Client: The site I want to cover on a Sphingomonas pyridoxamine 5'-phosphate oxidase family protein mixes greasy side chains with polar and charged ones. How does a minibinder bury the former while still giving the latter partners?

The target is: MDAALTQEVSVEDQAARILDARRVMAISTVRPDGWPQTTIVGYANDGLTIYFIIFRSSQKFANIQHDDRISIAVGEEPRDLRHLEAVYAGAHVFEVTDLKQAEHAWRLLTHRHPNLTQFEVPDKAETALMCANCKHVSVLDYSQGIAGQKTIW

My starting binder is: MIKVLRLIREQNEESEKEGRKLYEELRKKKKEMEKNGADSFEYDEVLDMIMLLMLFFLRYKKKN

A model of the two together, with the target as the first chain:
């Protein structure tokens, strides 16, 4: 009856909103010897599907070829705790090869990073367009009180 | 990486000029590391900085 008045927001919608507001994420990849490697990358998202570009020569690209599971963190240090917003996620990552998916991802990336359309992006021999599909999502949103963490499996 | 993230946050004409200079320096560093071999953590940091500068600052780069 009063669904509109409850203003309840799903964890997926909360996560997407926080991802929409940011442009940079930390990702952790697993090296072949088991050491985690954490790096900072720019991104754009469509809900809980995250797109980013990396160099093919990078260790993180090789790590992903070895083990496609990554951990993602998006957020920043707040001025105070009441403004803390963060998304943590486990995801599977693959290189985008489908042309329609690549066109979609490119539009998202250029919208989030508008200068990208005015440059010659390094050719596809040097860079790879990656897609992360989030699986294990936690949202921290203290604007709704300290108990604002929710998790999706 | 701290310098790149600061430049991204400030995003003005001065920081863009500094970012473009840093981009060129990092591209040279990348080639040097590939030639001489480098620690893979350090290599990826350089690559990440290059990519972040491309995404955030190189909006005025000409094709020519």
């Amino acid at each position: 009856m009063d669904a509109a008045l409850t203003q309840e927001v799903s964890v997926e919608d909360q996560a997407a909103r926080i991802l929409d507001a940011r442009r940079v994420m930390a990702i952790s990849t697993v090296r072949p010897d088991g050491w985690p490697q954490t790096t900072i990358v720019g991104y754009a998202n469509d809900g809980l599907t995250i797109y980013f570009i990396i160099f093919r020569s990078s260790q993180k690209f090789a790590n992903i070829q070895h083990d496609d599971r990554i951990s993602i963190a998006v957020g920043e240090e707040p001025r105070d705790l009441r403004h803390l917003e963060a998304v943590y996620a486990g995801a599977h990552v693959f290189e985008v090869t489908d042309l329609k998916q690549a066109e979609h991802a490119w539009r998202l990336l250029t919208h989030r990073h508008p200068n990208l359309t005015q440059f010659e992006v390094p050719d596809k021999a040097e860079t790879a367009l990656m897609c992360a599909n989030c699986k294990h999502v936690s949202v921290l949103d203290y604007s709704q009180g300290i108990a604002g963490q929710k998790t999706i499996w | 990486m701290i310098k790149v993230l600061r430049l991204i946050r400030e995003q003005n004409e001065e920081s863009e000029k500094e970012g473009r200079k840093l981009y060129e320096e990092l591209r040279k560093k990348k080639k040097e590391m590939e030639k001489n071999g480098a620690d893979s953590f350090e290599y990826d940091e350089v690559l990440d900085m290059i990519m972040l500068l491309m995404l955030f600052f190189l909006r005025y780069k000409k094709k020519n």

Consultant: All the structures and binding outcomes here come from computation, with nothing measured. The binder's third helix makes most of the contacts. Its Leu47, Ile50 and Met51 gather around target Phe55, while its Asp44 and Asp48 form salt bridges with target Lys60. Each variant swaps binder residues in the best design so far, the baseline, and is compared with it.

Client: What happens with p.Asp44His and p.Leu52Met?

Consultant: Besides its salt bridge, Asp44 hydrogen-bonds to the target backbone at Gln59 and Lys60. Leu52 only grazes the target's strands. This variant ranks lower. Met52 rests on target Ile40, but His44 loses both links to Lys60, and binder Ser40 lets go of target Arg31 and Gln59. Losing the carboxylate is a plausible cause, though the swaps aren't separated.

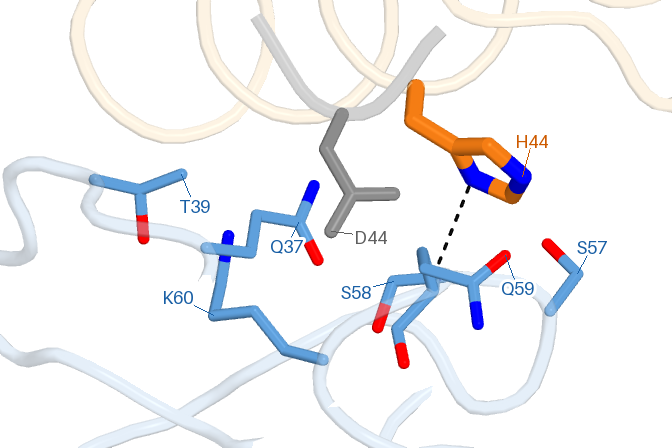
Binder swap p.Asp44His beside target Ser58, Gln59 and Lys60, with the old side chain gray, the new one orange and target residues blue. Throughout, dashed lines are the polar contacts of just the one model drawn; the text goes by what most predictions agree on, which may be fewer bonds.

Client: Suppose p.Leu52Met comes with p.Tyr43Asp instead?

Consultant: Tyr43 lies against target Ser57 and hydrogen-bonds to it. Computed binding goes down. Asp43 finds no lasting partner, Met52 only skims the surface, and binder Ser40 again loses those contacts. Aspartate is probably too short to stand in for tyrosine, although Met52, common to both setbacks, may contribute.

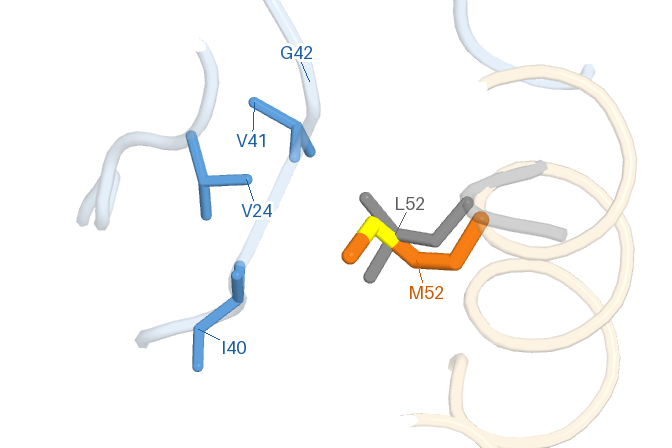
Binder swap p.Leu52Met near target Val24, Ile40, Val41 and Gly42.

Client: How about p.Leu47Val with p.Asp48Tyr?

Consultant: Leu47 sits against target Phe55 and Ser58, and Asp48 pairs with target Lys60. The variant comes out far behind in the prediction, with no reliable placement on the target. I suspect that shortening a hydrophobic contact while replacing a charge partner with a bulky ring spoils the helix's fit.

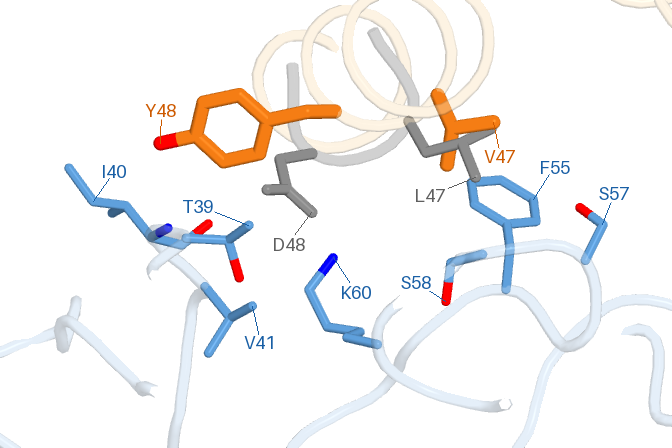
Binder swaps p.Leu47Val and p.Asp48Tyr with target Phe55, Ser58 and Lys60.

Client: And p.Ser40His with p.Arg59Ser?

Consultant: Ser40 hydrogen-bonds to target Arg31 and touches target Gln59, while the binder's loop residue Arg59 lies on target Asn115 and Phe119. This is a poorer predicted binder. His40 keeps the Arg31 bond and adds one to Gln59, but Ser59 only brushes target Gln118, and binder Arg27 loses its salt bridge to target Glu126. Lost loop packing may outweigh the added hydrogen bonding.

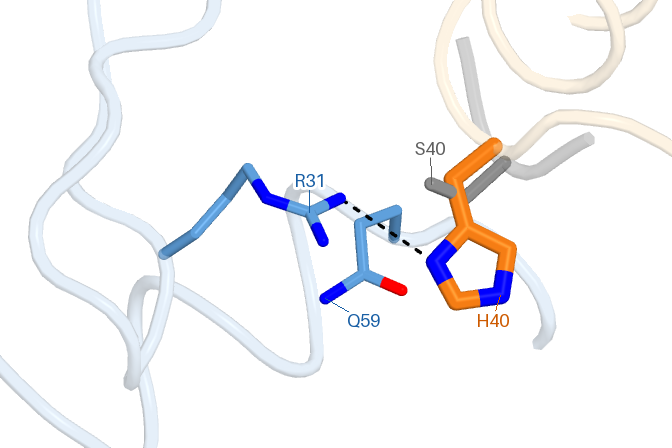
Binder swap p.Ser40His beside target Arg31 and Gln59.

Client: What do p.Met1Arg and p.Arg59Asn do?

Consultant: Met1, at the binder's tip, lightly touches target Ile40, and Arg59 has the loop contacts just described. The pair ranks lower. Arg1 holds nothing steadily, and Asn59 hardly reaches target Gln118, though binder Tyr23 and Met54 pick up target Phe119. Together with the serine result, this suggests that position 59 benefits from a long side chain.

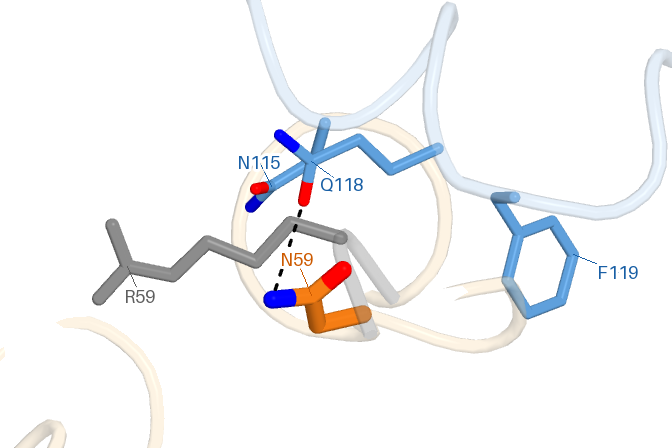
Binder swap p.Arg59Asn near target Asn115, Gln118 and Phe119.

Client: What about p.Asp44Ser and p.Met51Glu?

Consultant: Asp44 holds target Gln59 and Lys60, and Met51 nestles against target Ile53, Ile54 and Phe55. By the model, the variant is less likely to bind. The binder shifts, and Ser44 retains only a faint touch on Gln59. Glu51 bridges to Lys60 and hydrogen-bonds to the Phe55 backbone, but leaves Ile53. That salt bridge apparently can't repay losing the aspartate and putting a charge among hydrophobic groups.

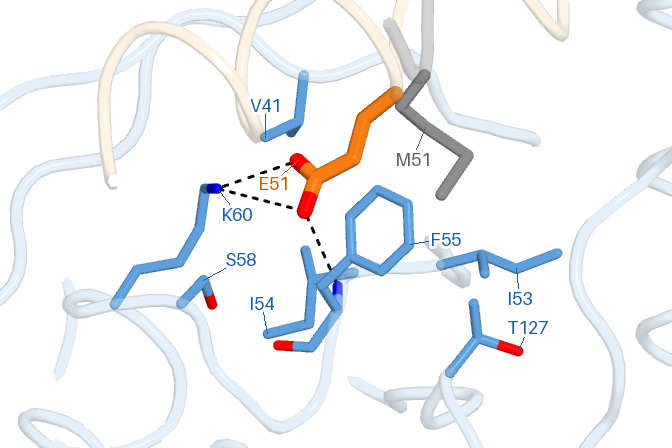
Binder swap p.Met51Glu among target Ile53, Ile54, Phe55 and Lys60.

Client: How does p.Tyr43Ile fare with p.Asp48Arg?

Consultant: The original residues engage target Ser57 and Lys60, respectively. Computed binding drops sharply, and the model can't settle on a bound arrangement. Isoleucine has no hydroxyl to offer, and arginine would put a positive charge near the lysine, so either could be responsible.

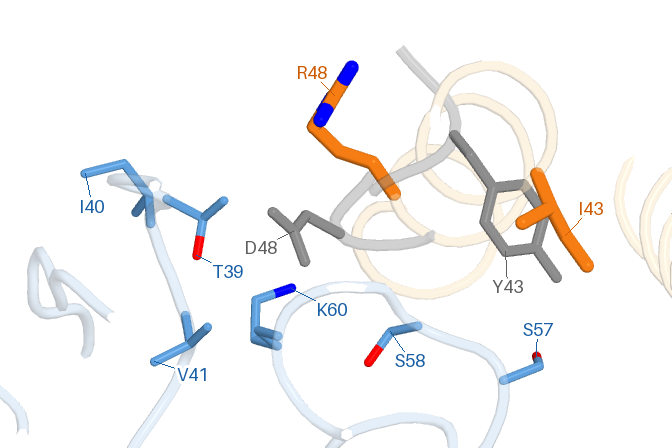
Binder swaps p.Tyr43Ile and p.Asp48Arg with target Ser57, Ser58 and Lys60.

Client: What of p.Gln11Leu and p.Arg20Gln?

Consultant: Gln11, in a loop, grazes target Arg23, while Arg20, in the second helix, has no stable target contact. The ranking is about level, so the baseline stays. Neither new residue engages the target, which probably explains the indifference.

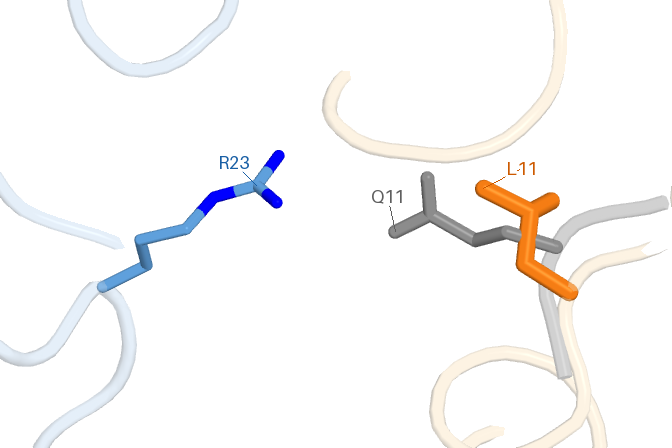
Binder swap p.Gln11Leu near target Arg23.

Client: And p.Gln11Arg with p.Leu58Ile?

Consultant: Like Gln11, Leu58 is a loop residue at the fringe, just reaching target Asn115. Predicted binding is essentially unchanged. Ile58 keeps that light touch, and Arg11 sits near the similarly charged target Arg23. Water may soften the repulsion at this edge.

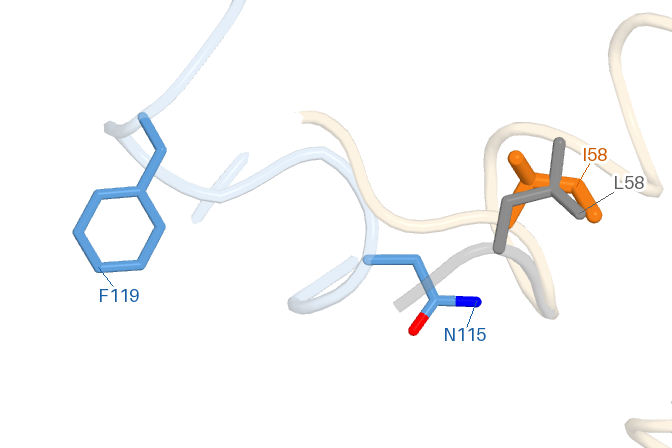
Binder swap p.Leu58Ile near target Asn115 and Phe119.

Client: What if I combine p.Leu58Phe and p.Lys61Ala?

Consultant: Leu58 skims target Asn115, and Lys61, in the same loop, leans on target Phe119. The variant comes out about even in the prediction. Phe58 remains peripheral, Ala61 still meets Phe119, and binder Arg27 loses its salt bridge. Neither that bridge nor the lysine's charge seems essential.

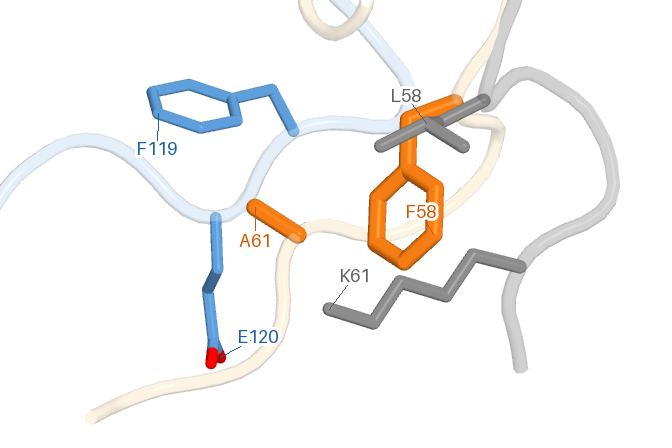
Binder swaps p.Leu58Phe and p.Lys61Ala near target Phe119 and Glu120, with the old binder overlaid on the new pose.

Client: How about p.Lys30Arg and p.Arg59Lys?

Consultant: From the second helix, Lys30 touches target Phe55 and pairs with target Glu126. Arg59 lies on target Asn115 and Phe119. This variant ranks higher and becomes the baseline. Arg30 keeps both partners, while Lys59 moves onto target Gln118 and hydrogen-bonds to it through its own backbone. Binder Met1 settles on target Ile40, and binder Arg27 gives up Glu126. Both swaps preserve a long, positive side chain, which may let the fit adjust, but neither can be credited alone.

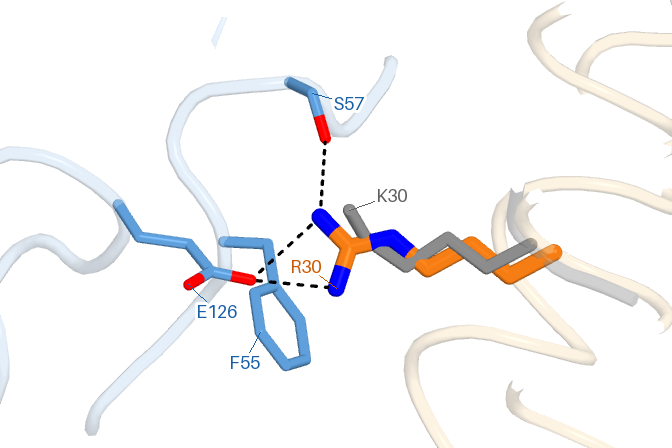
Binder swap p.Lys30Arg beside target Phe55, Ser57 and Glu126.

Client: On that baseline, what do p.Ser40Tyr and p.Tyr43Val do?

Consultant: Ser40 hydrogen-bonds to target Arg31 and, through its backbone, to target Gln37. Tyr43 still holds target Ser57. The result is a much poorer predicted binder, with no trustworthy pose. A ring may crowd the serine's place, and valine can't reproduce tyrosine's reach or hydrogen bond.

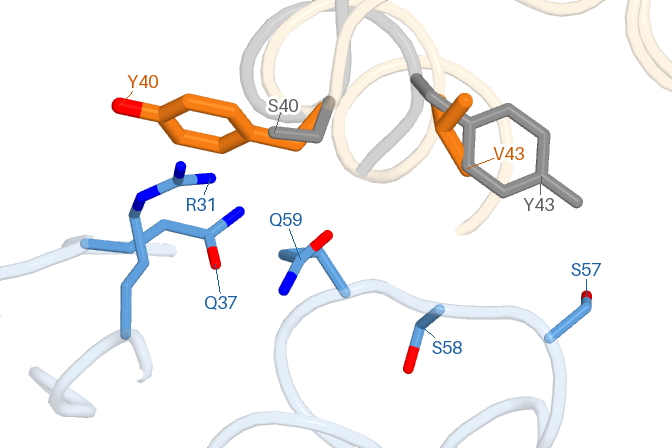
Binder swaps p.Ser40Tyr and p.Tyr43Val with target Arg31, Gln37, Ser57 and Gln59.

Client: And p.Tyr43Thr with p.Met51Glu?

Consultant: These replace the partner of target Ser57 and the methionine on target Ile53 and Phe55. The variant ranks far lower, and its placement is too uncertain to read contacts from. Threonine keeps a hydroxyl but presumably can't deliver it as far, while glutamate is costly to bury.

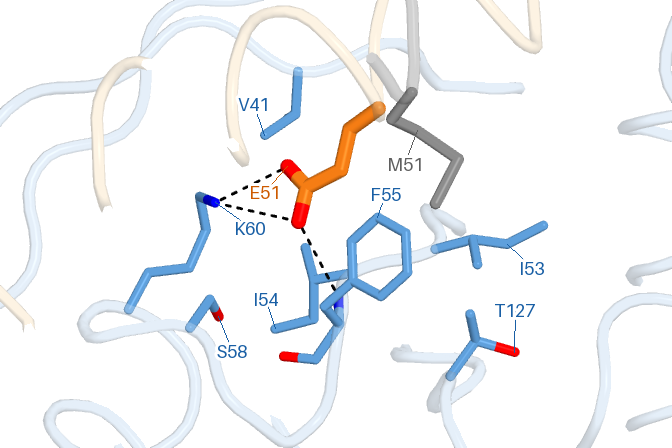
Binder swap p.Met51Glu with target Ile53, Ile54, Phe55 and Lys60.

Client: What happens with p.Ser40Ile and p.Leu47Tyr?

Consultant: Ser40 sits among target Arg31, Gln37 and Gln59, and Leu47 against target Phe55 and Ser58. By the model, binding becomes far less likely, and no convincing complex emerges. Isoleucine removes a hydroxyl, and tyrosine may be too large for leucine's space. Given the earlier valine variant, position 47 may be particular about size and shape.

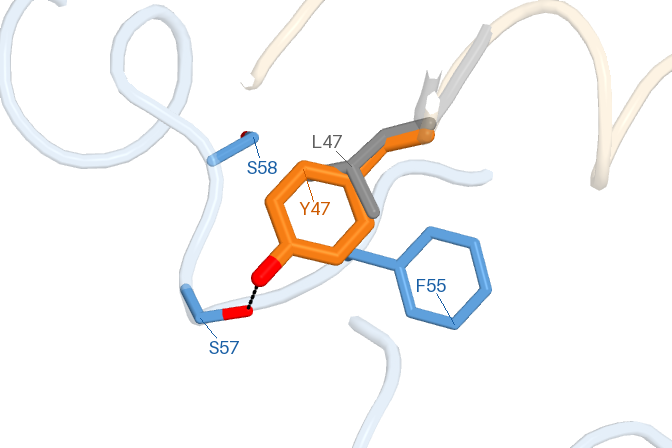
Binder swap p.Leu47Tyr beside target Phe55, Ser57 and Ser58.

Client: What about p.Arg20Pro with p.Lys63Tyr?

Consultant: Neither Arg20 nor Lys63, near the binder's end, contacts the target consistently. The variant comes out ahead in the prediction, so both swaps join the baseline. Pro20 stays off the target, Tyr63 just brushes target Phe119, and the backbone of binder Leu55 gains a hydrogen bond to target Asn115. These contacts don't clearly explain the gain, especially as proline usually disrupts helices.

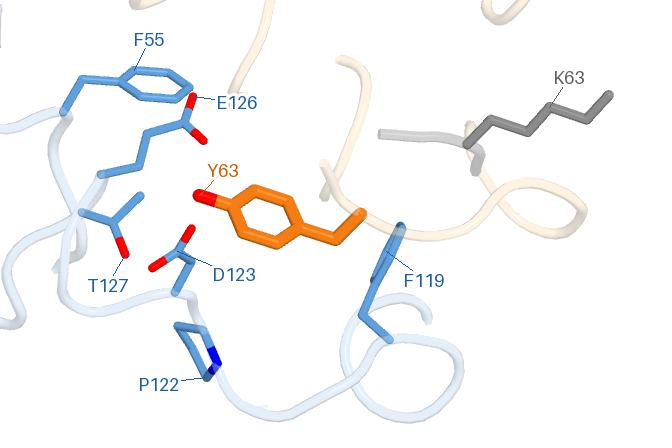
Binder swap p.Lys63Tyr near target Phe119 and Pro122, with the old binder overlaid on the new pose.

Client: And p.Gln11Gly with p.Leu58Ile?

Consultant: Gln11 and Leu58 still make glancing contact with target Arg23 and Asn115, respectively. Computed binding goes up, and this becomes the baseline. Gly11 has no steady partner, but the Ile58 backbone hydrogen-bonds to target Gln118. Binder Leu52 and Met54 gain packing against target Val24 and Leu116, while binder Phe41 leaves target Trp35. Ile58 brought no gain alongside Arg11, so any benefit probably depends on the glycine or the swaps adopted since.

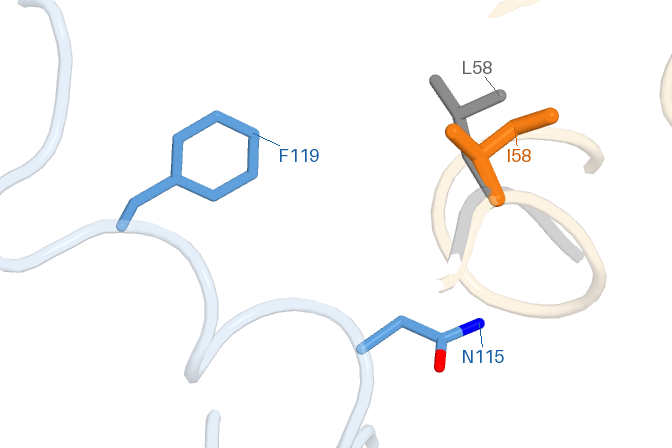
Binder swap p.Leu58Ile with target Asn115 and Phe119.

Client: How do p.Met1Glu and p.Tyr43Gln fare?

Consultant: Met1 now rests on target Ile40, and Tyr43 on target Ser57. This variant falls far behind in the prediction and has no dependable pose. Glutamine can hydrogen-bond but lacks the ring's packing surface, and glutamate is probably a poor neighbour for isoleucine.

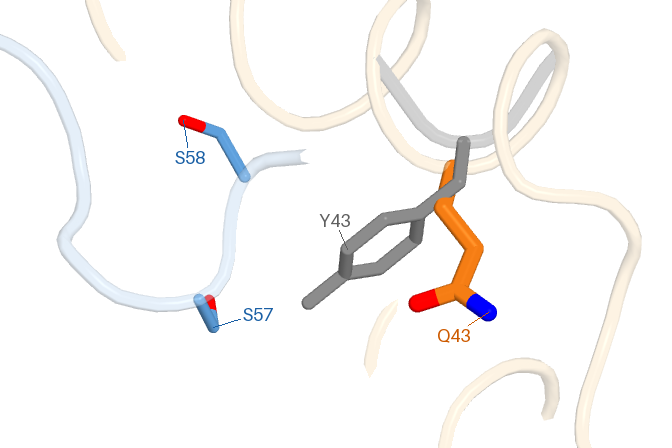
Binder swap p.Tyr43Gln beside target Ser57 and Ser58.

Client: Which design is best overall?

Consultant: It carries p.Gln11Gly, p.Arg20Pro, p.Lys30Arg, p.Leu58Ile, p.Arg59Lys and p.Lys63Tyr, and is a far better predicted binder than the start, with a confidently modelled interface.

Its sequence is: MIKVLRLIREGNEESEKEGPKLYEELRKKRKEMEKNGADSFEYDEVLDMIMLLMLFFIKYKKYN

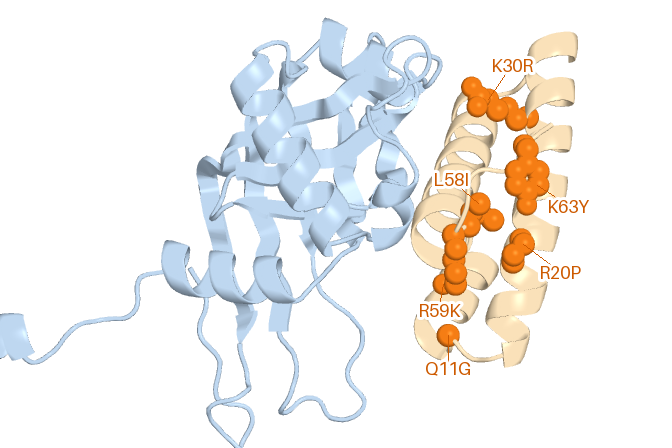
The whole final complex, with the target pale blue, the binder pale orange and side chains that differ from the start as orange spheres.

Client: So what does this target want from a binder?

Consultant: The predictions favor keeping the third helix intact, although paired swaps make each position's role an inference. On its polar stretch, they favor a small Ser40 for target Arg31, Tyr43's ring and hydroxyl for target Ser57, and acids at 44 and 48 for target Lys60. Every variant that replaces Tyr43 ranks lower, usually by a lot.

They also favor hydrophobic Leu47 and Met51 against target Phe55, with binder Arg30 reaching both that ring and target Glu126. Binder Ile50, Met54, Leu55 and Phe56 extend the greasy face, though no variant tests them. The computed gains come from outside this helix, in designs with a long, positive residue at binder position 59 and a loop backbone that hydrogen-bonds to target Gln118.

On the binder, the predictions argue against bulk at 40, resizing 47, removing either acid, putting a charge at 51 or placing a short polar residue at 59.